The target is a LOB domain-containing protein from Cyperoideae.

Target sequence: MGSELPCAACRLLHRKCSPDCILAPYFPADQPNKFVIVHKVFGASNVAKMLQILADATREDAVKSLVYEANARLRDPIYGCTSTISYLQGCIQQLQSQLKSTQDQVIESQEQNNLLLQVYKEMSRTDSSSINRSFISTTVYQTASMESCHIYNK

Starting minibinder sequence: MSSRYRSYIELLREYGSPNRHLKIMAVIDIALDLVSGSISREEAIRLASEAGITAERRREGGEERLVFRLRFPDEESVFEVR

The two are predicted to dock like this:
């Protein structure tokens, strides 16, 4: 019974779904919104042409990307997915810079701890109070400012 | 469909991104322009190379095809244009 139902694409296009329909494997009848979005953004003829020029093994991945891009273009008709990806890449670069800065602060703190241990050893070894005060120095650790990344929800 | 592969290529080049979606969309757009005659096979190969996508000619049954190889850290995907 269900094997003779038109796929979501043929249902939307109001046409008979043949057994060799190129759209049917990727737009099943139980996922109607999948083809609606892709049809609105790309058009049925372009989707079919796209699948025809691709080897069978690559078509599923191509359809997944088309669905993703169609959704992105509904939210951002001019830039589609590229505005969001560019923003997230910028956030990644900011986080990587913050990570590097934090790693440098850890190294600096470790060096300061080593200096404090040297001072402690020097004070523990001497019975006299003569301690070179330039040798006893501490650097105030600066807390790194953390910048947040923002993702638009519209 | 518009020729958006230039913006996809720019993101792939600028950030060195292994983004699977950007590479797949670039290949699809390049392949559509190639089939429509808007660009030559040489131009398609050059555009793919700018996106970090290997494109090579393969002859099967007397017909030449382009095979696009998309490389990711954990896998390699092959897209073939008929």
């Amino acid at each position: 019974m269900g094997s003779e139902l038109p796929c979501a694409a043929c249902r939307l296009l109001h046409r008979k779904c043949s057994p060799d329909c190129i759209l049917a494997p990727y737009f099943p009848a139980d996922q109607p919104n999948k083809f609606v979005i892709v049809h609105k953004v790309f058009g049925a003829s372009n989707v079919a042409k796209m699948l025809q020029i691709l080897a069978d093994a690559t078509r599923e991945d191509a359809v997944k990307s088309l669905v993703y891009e169609a959704n992105a273009r509904l939210r951002d008709p001019i830039y589609g997915c590229t505005s969001t990806i560019s923003y997230l890449q910028g956030c990644i670069q900011q986080l990587q810079s913050q990570l590097k800065s934090t790693q440098d602060q850890v190294i600096e703190s470790q060096e300061q701890n080593n200096l404090l241990l040297q001072v402690y050893k020097e004070m523990s070894r001497t019975d006299s109070s003569s301690i070179n005060r330039s040798f006893i120095s501490t650097t105030v650790y600066q807390t790194a400012s953390m910048e947040s990344c923002h993702i638009y929800n519209k | 469909m518009s020729s958006r592969y230039r913006s996809y290529i720019e993101l792939l080049r600028e950030y060195g991104s292994p983004n699977r979606h950007l590479k797949i969309m670039a290949v699809i757009d390049i392949a559509l322009d190639l089939v429509s005659g808007s660009i030559s096979r040489e131009e398609a190969i050059r555009l793919a190379s700018e996106a970090g996508i290997t494109a090579e000619r393969r002859r099967e049954g007397g017909e030449e095809r382009l095979v696009f190889r998309l490389r990711f850290p954990d896998e390699e995907s092959v897209f073939e244009v008929r």

All structures and binding outcomes described here are computed predictions, not measurements.

What happens when the binder's V35, in helix 2, is lengthened by the edit V35L?

Result: Predicted affinity is about the same, and the starting design remains the parent sequence. Valine and leucine both rest against the target's I53, so the extra carbon appears to add little to an existing hydrophobic contact.

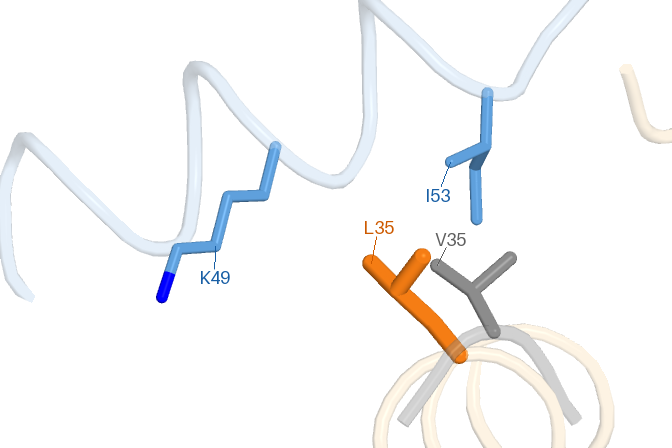
V35L, with the old side chain in gray, the new one in orange, and target residues K49 and I53 in blue. Only one of the repeated predictions is pictured each time, with dashes for its possible hydrogen bonds; a bond that most other predictions lack is treated as absent in the text.

How does the design fare with Y8Q in the binder's helix 1?

Result: It ranks lower, so Y8 stays. The tyrosine hydrogen-bonds to the target's R73 and lies against T82, whereas glutamine loses the bond and only grazes T82. Glutamine can form hydrogen bonds too, but it probably lacks the reach and rigid surface needed here.

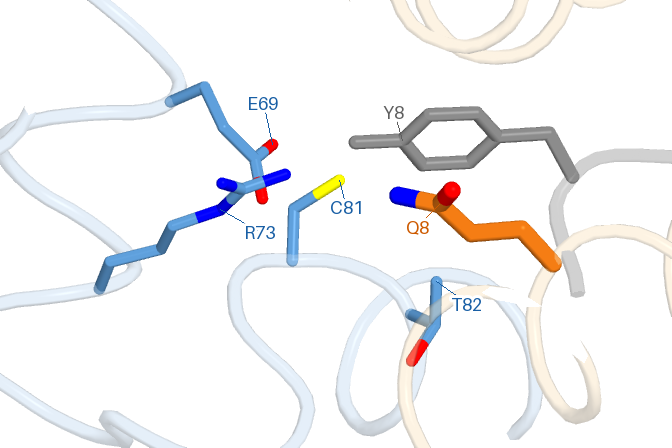
Y8Q beside target residues E69, R73, C81 and T82.

What does N19E/V35S, which changes a binder loop and helix 2, do?

Result: Computed binding goes down, and neither edit is kept. N19 brushes the target's I85, while E19 has no stable partner. S35 still meets target I53, though a polar serine is a less natural match for it. The binder also shifts, drawing its R4 away from target R73 and its Y8 off target T82. Either edit could be responsible.

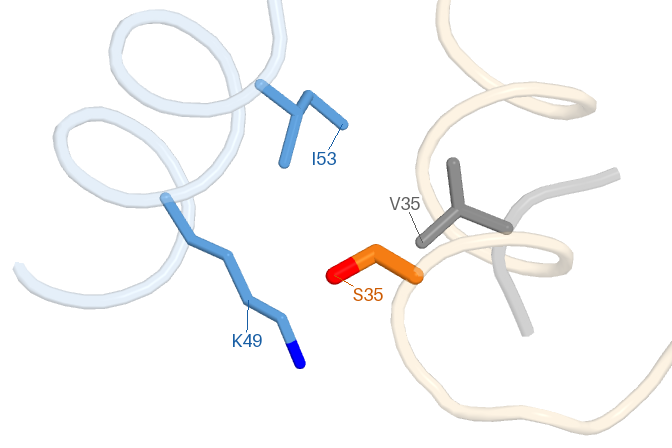
V35S with target residues K49 and I53.

What if the binder's C-terminal arginine becomes glutamine, in R82Q?

Result: The ranking hardly moves, and the parent sequence keeps R82. Arginine forms a salt bridge with the target's D56 but also sits near its positively charged R59. Glutamine gives up both the attraction and the repulsion, which may roughly cancel, and settles against target L54 and A55. The backbone hydrogen bond to target I53 holds with either side chain.

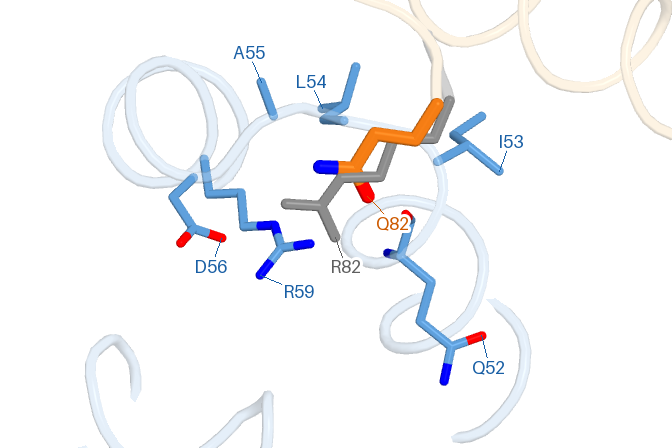
R82Q among target residues Q52, I53, L54, A55, D56 and R59.

How does H21Y/A31F, with larger side chains in the binder's helix 2, compare?

Result: The calculation disfavors it, and both edits are dropped. H21 hydrogen-bonds to the target's S65 and E69; tyrosine keeps the same neighbors but bonds only to E69. A31 scarcely reaches target I53, while phenylalanine presses on M50, I53 and L54. The binder moves, and its helix 1 loses contacts with target R73 and T82. The added bulk may be displacing it, though the two edits cannot be judged separately.

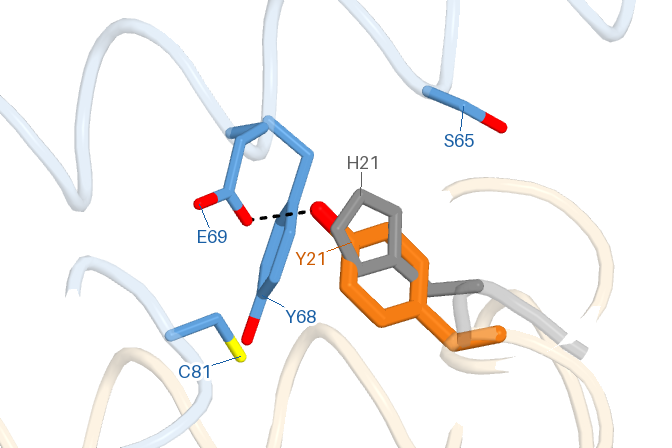
H21Y next to target residues S65, Y68, E69 and C81.

What follows from R4W, near the start of the binder's helix 1?

Result: Predicted affinity rises, and this design becomes the parent sequence. R4 hydrogen-bonds to the backbone of the target's P77 and I78, but it also lies against target R73, another positive charge. Tryptophan gives up those bonds and rests on R73 and Y79. The likely benefit is that a broad, neutral ring covers this patch without charge repulsion.

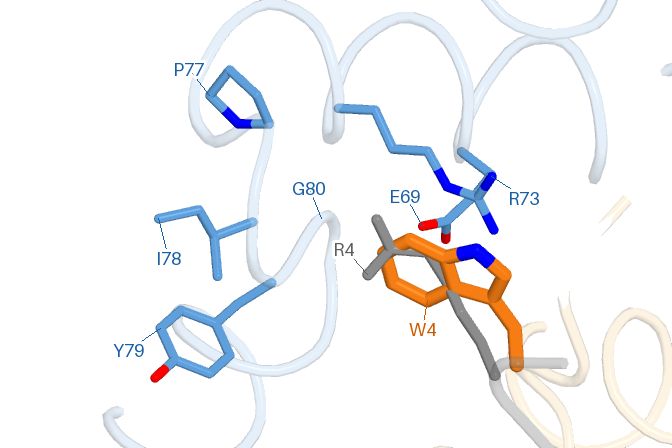
R4W with target residues E69, R73, P77, I78, Y79 and G80.

What is the effect of editing adjacent binder residues in helix 2 with R20H/H21F?

Result: There is a large predicted loss, and the parent sequence stands. In the parent, R20 makes a salt bridge with the target's D61, and H21 hydrogen-bonds to target S65 and E69. The edited binder cannot be placed reliably, so its contacts are unknown. A mostly neutral histidine and a nonpolar phenylalanine plausibly remove polar links that help position the helix.

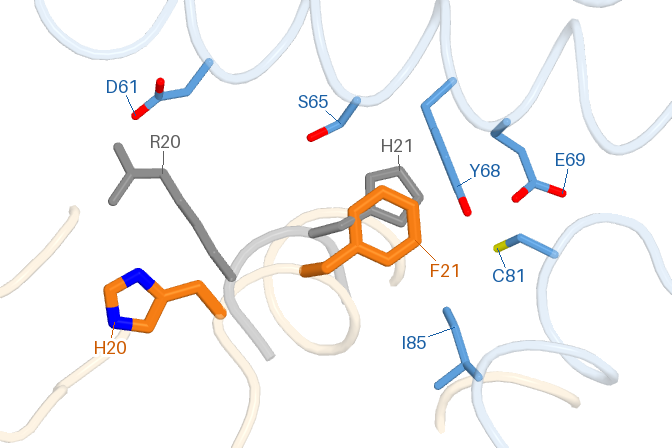
R20H/H21F with target residues D61, S65, Y68, E69, C81 and I85.

Where does S36D/F79W, in the binder's helix 2 and strand 3, rank?

Result: It ranks higher, and both edits pass into the parent sequence. Position 36 has no lasting target contact as either serine or aspartate. F79 meets only the target's T58 in the parent, while the larger tryptophan spreads across L54, T58, D61 and A62. The binder's M25 also gains target F42, and its L32 gains target N46. Wider coverage by W79 is a plausible explanation, but neither edit is tested alone.

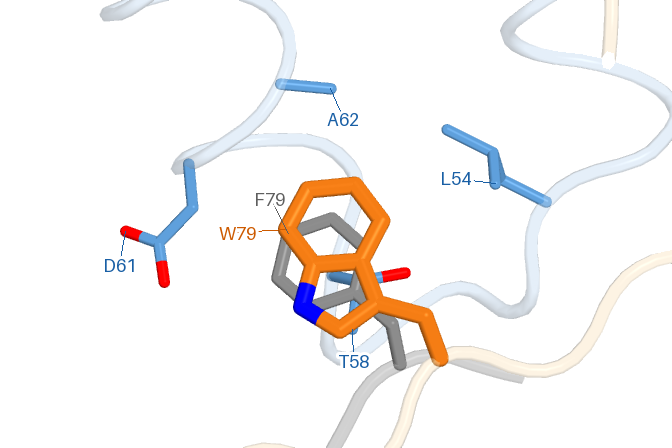
F79W beside target residues L54, T58, D61 and A62.

What does W79N/R82Y do at the binder's C-terminal end?

Result: Predicted affinity falls, so W79 and R82 remain. The small, polar asparagine keeps only the target's T58 from the patch that tryptophan covers. Y82 retains the backbone bond to target I53 and touches A55, but loses arginine's bond to the backbone of Q52. Since R82Q makes little difference earlier, the missing ring is the likelier cause, although this pair does not prove it.

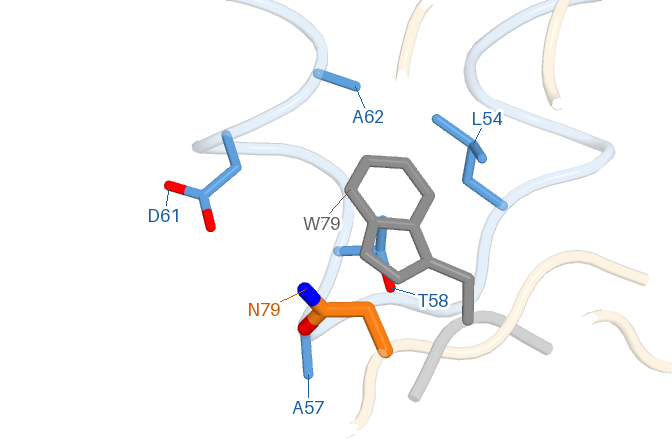
W79N with target residues L54, A57, T58, D61 and A62.

How does the binder respond to L32F/V81I, in helix 2 and strand 3?

Result: Computed binding goes up, and the pair is carried forward. L32 contacts the target's N46 and M50, and phenylalanine extends that reach to F42 and L66. I81 keeps valine's contact with target I53 and adds L54. The binder's H21 loses its hydrogen bond to target S65, but fuller hydrophobic packing from the combined edits seems to outweigh this.

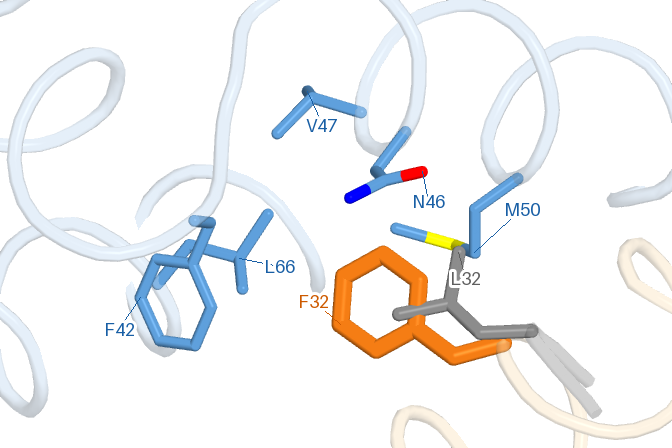
L32F among target residues F42, N46, V47, M50 and L66.

What happens when binder leucines in helices 1 and 2 are replaced in L11A/L22P?

Result: The design ranks far lower and is set aside. L11 sits against the target's T82, I85 and S86, and L22 also leans on I85. Neither replacement holds a steady contact, and the binder shifts, taking its W4 off target R73, I78 and Y79. Alanine removes hydrophobic surface and proline tends to disrupt a helix, so both may contribute.

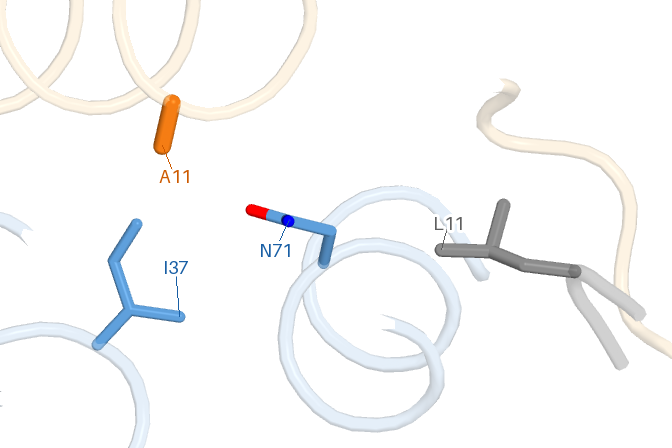
L11A, with the old binder laid onto the new pose and target residues I37 and N71 drawn.

What comes of Y15R/I81V, in the binder's helix 1 and strand 3?

Result: Predicted affinity is essentially level, and the parent sequence is unchanged. Y15 lies along the target's Q89 and Q93, whereas arginine finds no regular partner. Valine at 81 keeps target I53 but lets go of L54. These lost contacts appear dispensable, which hints, without isolating it, that F32 matters more than I81 in the earlier predicted gain.

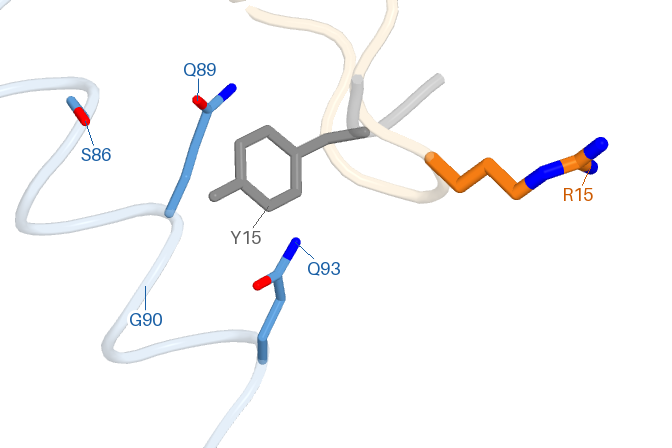
Y15R near target residues S86, Q89, G90 and Q93.

Does moving a side-chain branch with I24L, in the binder's helix 2, change the prediction?

Result: The calculation has no clear preference, so I24 stays. Isoleucine rests on the target's S65, while leucine only skims D61 and S65. A hydrophobic side chain against a small polar residue may contribute little, which would explain why the looser fit is tolerated.

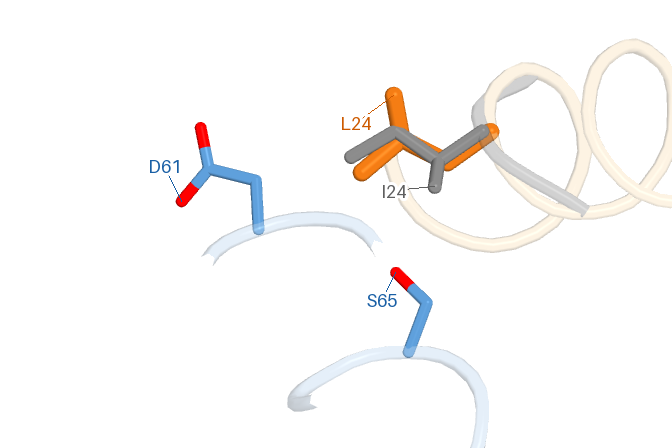
I24L with target residues D61 and S65.

How does Y8N/F32Y, with an edit in each of the binder's helices 1 and 2, turn out?

Result: Computed binding goes down sharply, and neither edit is retained. Asparagine at 8 loses the hydrogen bond to the target's R73 and hardly reaches T82, much as glutamine does. Y32 keeps target N46 and M50 but loses F42 and L66, perhaps because its hydroxyl is costly to bury among nonpolar side chains. Both sites lose contacts, and their shares of the effect are unknown.

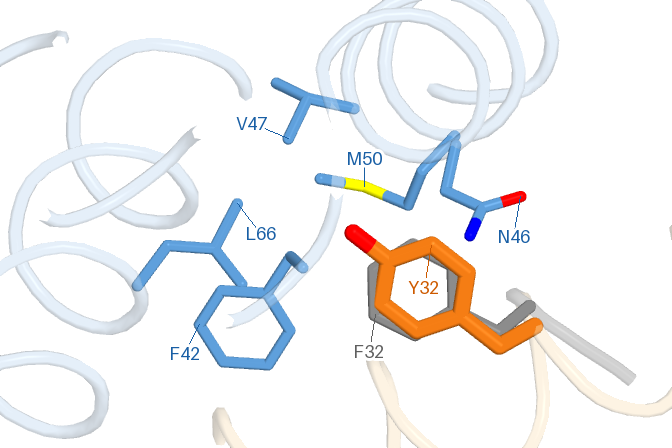
F32Y beside target residues F42, N46, V47, M50 and L66.

What about L22Y/F32E, both in the binder's helix 2?

Result: This design is strongly disfavored by the calculation, leaving the parent sequence in place. Tyrosine at 22 loses leucine's contact with the target's I85. Glutamate at 32 keeps only target M50, giving up F42, N46 and L66, and its charge probably suits that largely hydrophobic patch poorly. Farther away, the binder's Y8 loses its hydrogen bond to target R73.

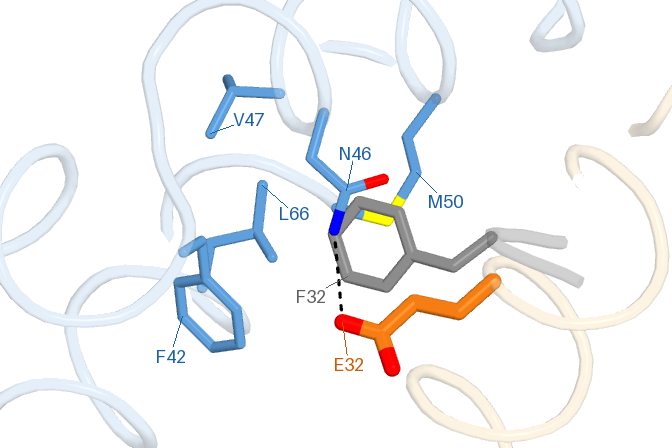
F32E with target residues F42, N46, V47, M50 and L66.

What does enlarging side chains in the binder's helices 1 and 2 with L11F/A31R bring?

Result: It brings a large predicted loss and is not kept. F11 still meets the target's I85 and S86 but trades T82 for Q89. R31 adds target I53 to alanine's contact with M50. The binder's D29 gains a salt bridge to target R73, yet its I28 loses target A62 and its F32 loses target L66. The bulkier residues may disturb how the helices sit, but the contacts do not readily explain so large a drop.

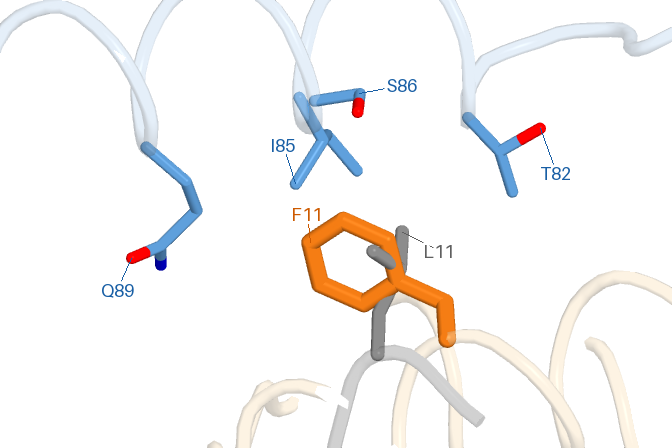
L11F among target residues T82, I85, S86 and Q89.

How does S7Q/W79F, in the binder's helix 1 and strand 3, compare with the parent sequence?

Result: The two rank about equally, and the parent sequence stays. S7 just brushes the target's T82, while glutamine hydrogen-bonds to T82 and the I78 backbone and lies against target Y79. Meanwhile the binder's F79 keeps only target T58, losing L54, D61 and A62. A benefit at one site may offset a cost at the other, or both effects may be small.

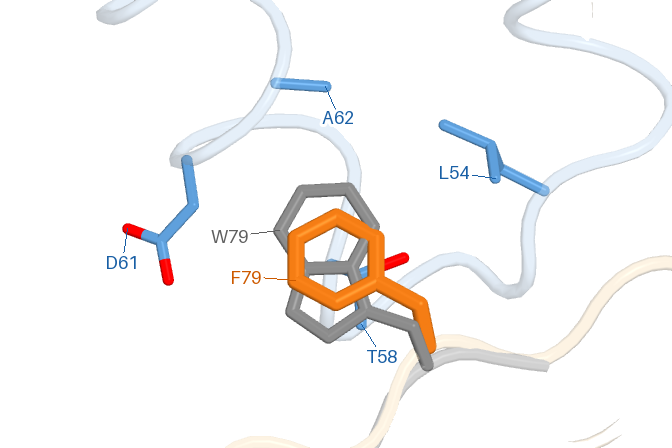
W79F next to target residues L54, T58, D61 and A62.

What happens when I28A/I81V shortens binder side chains in helix 2 and strand 3?

Result: Predicted affinity falls, and both isoleucines stay. I28 nestles among the target's M50, A62 and L66, whereas alanine makes only glancing contact with M50 and L66. V81 again loses target L54. Because I81V is tolerated alongside Y15R, a gap left at position 28 is the more probable cause.

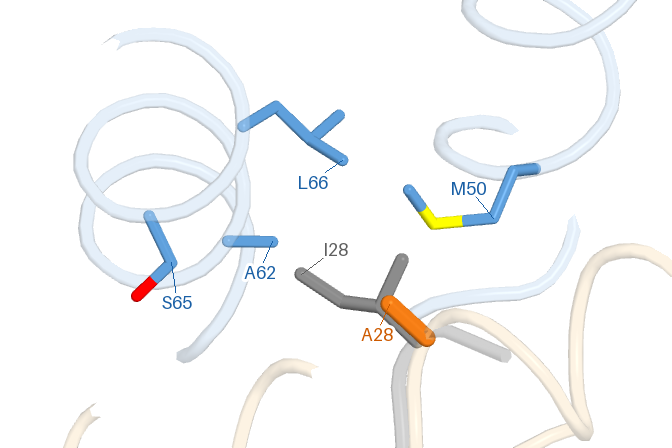
I28A with target residues M50, A62, S65 and L66.

How do the chemically conservative edits R20K/I28M fare in the binder's helix 2?

Result: The design ranks lower, and the parent sequence is retained. Lysine preserves arginine's salt bridge to the target's D61, and methionine touches target M50, A62 and L66 just as isoleucine does. The contacts therefore do not explain the outcome. The greater flexibility of methionine or a different salt-bridge geometry could play a part.

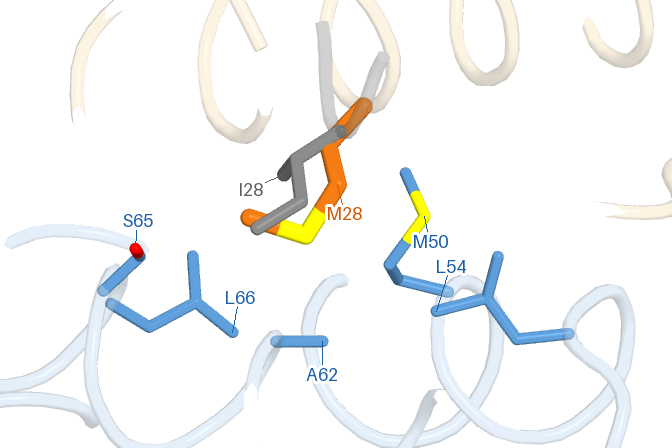
I28M among target residues M50, L54, A62, S65 and L66.

Which design ranks highest overall?

It is R4W/L32F/S36D/F79W/V81I, which ranks far higher than the starting design and has a confidently predicted interface.

Final sequence: MSSWYRSYIELLREYGSPNRHLKIMAVIDIAFDLVDGSISREEAIRLASEAGITAERRREGGEERLVFRLRFPDEESVWEIR

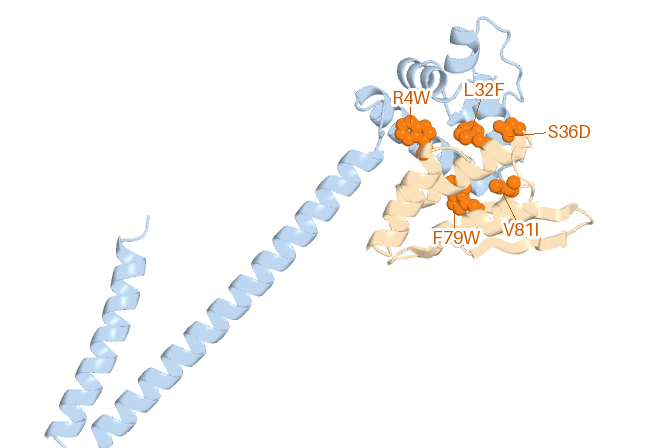
The whole final complex, with the target in pale blue, the binder in pale orange, and side chains that differ from the start as orange spheres.

What does this target want from a binder?

The predictions favor well-fitted hydrophobic side chains over the target's F42, M50, A62 and L66, supplied by the binder's I28 and F32. Next to them, the binder's W79 covers target L54, T58, D61 and A62, while its residues 80 and 82 make backbone hydrogen bonds to target A55 and I53.

Near the target's R73, they favor tryptophan over arginine at binder position 4 and a hydrogen-bonding tyrosine over glutamine at 8. These preferences are the best supported, because each is isolated by a single edit. Paired edits also suggest keeping the binder's L11 and L22 against target I85, its R20 opposite target D61, and its H21 bonded to target E69. Binder positions 15, 24, 35, 81 and 82 each tolerate at least one replacement.

The calculation disfavors designs that put positive charge beside target R73, polar or charged groups at binder position 32, small side chains at 11, 28 or 79, proline in helix 2, or extra bulk at 11, 21, 22 or 31, though most of these warnings come from paired edits. New contacts alone do not ensure a predicted gain: the favored designs extend nonpolar coverage while keeping both binder helices seated on the target.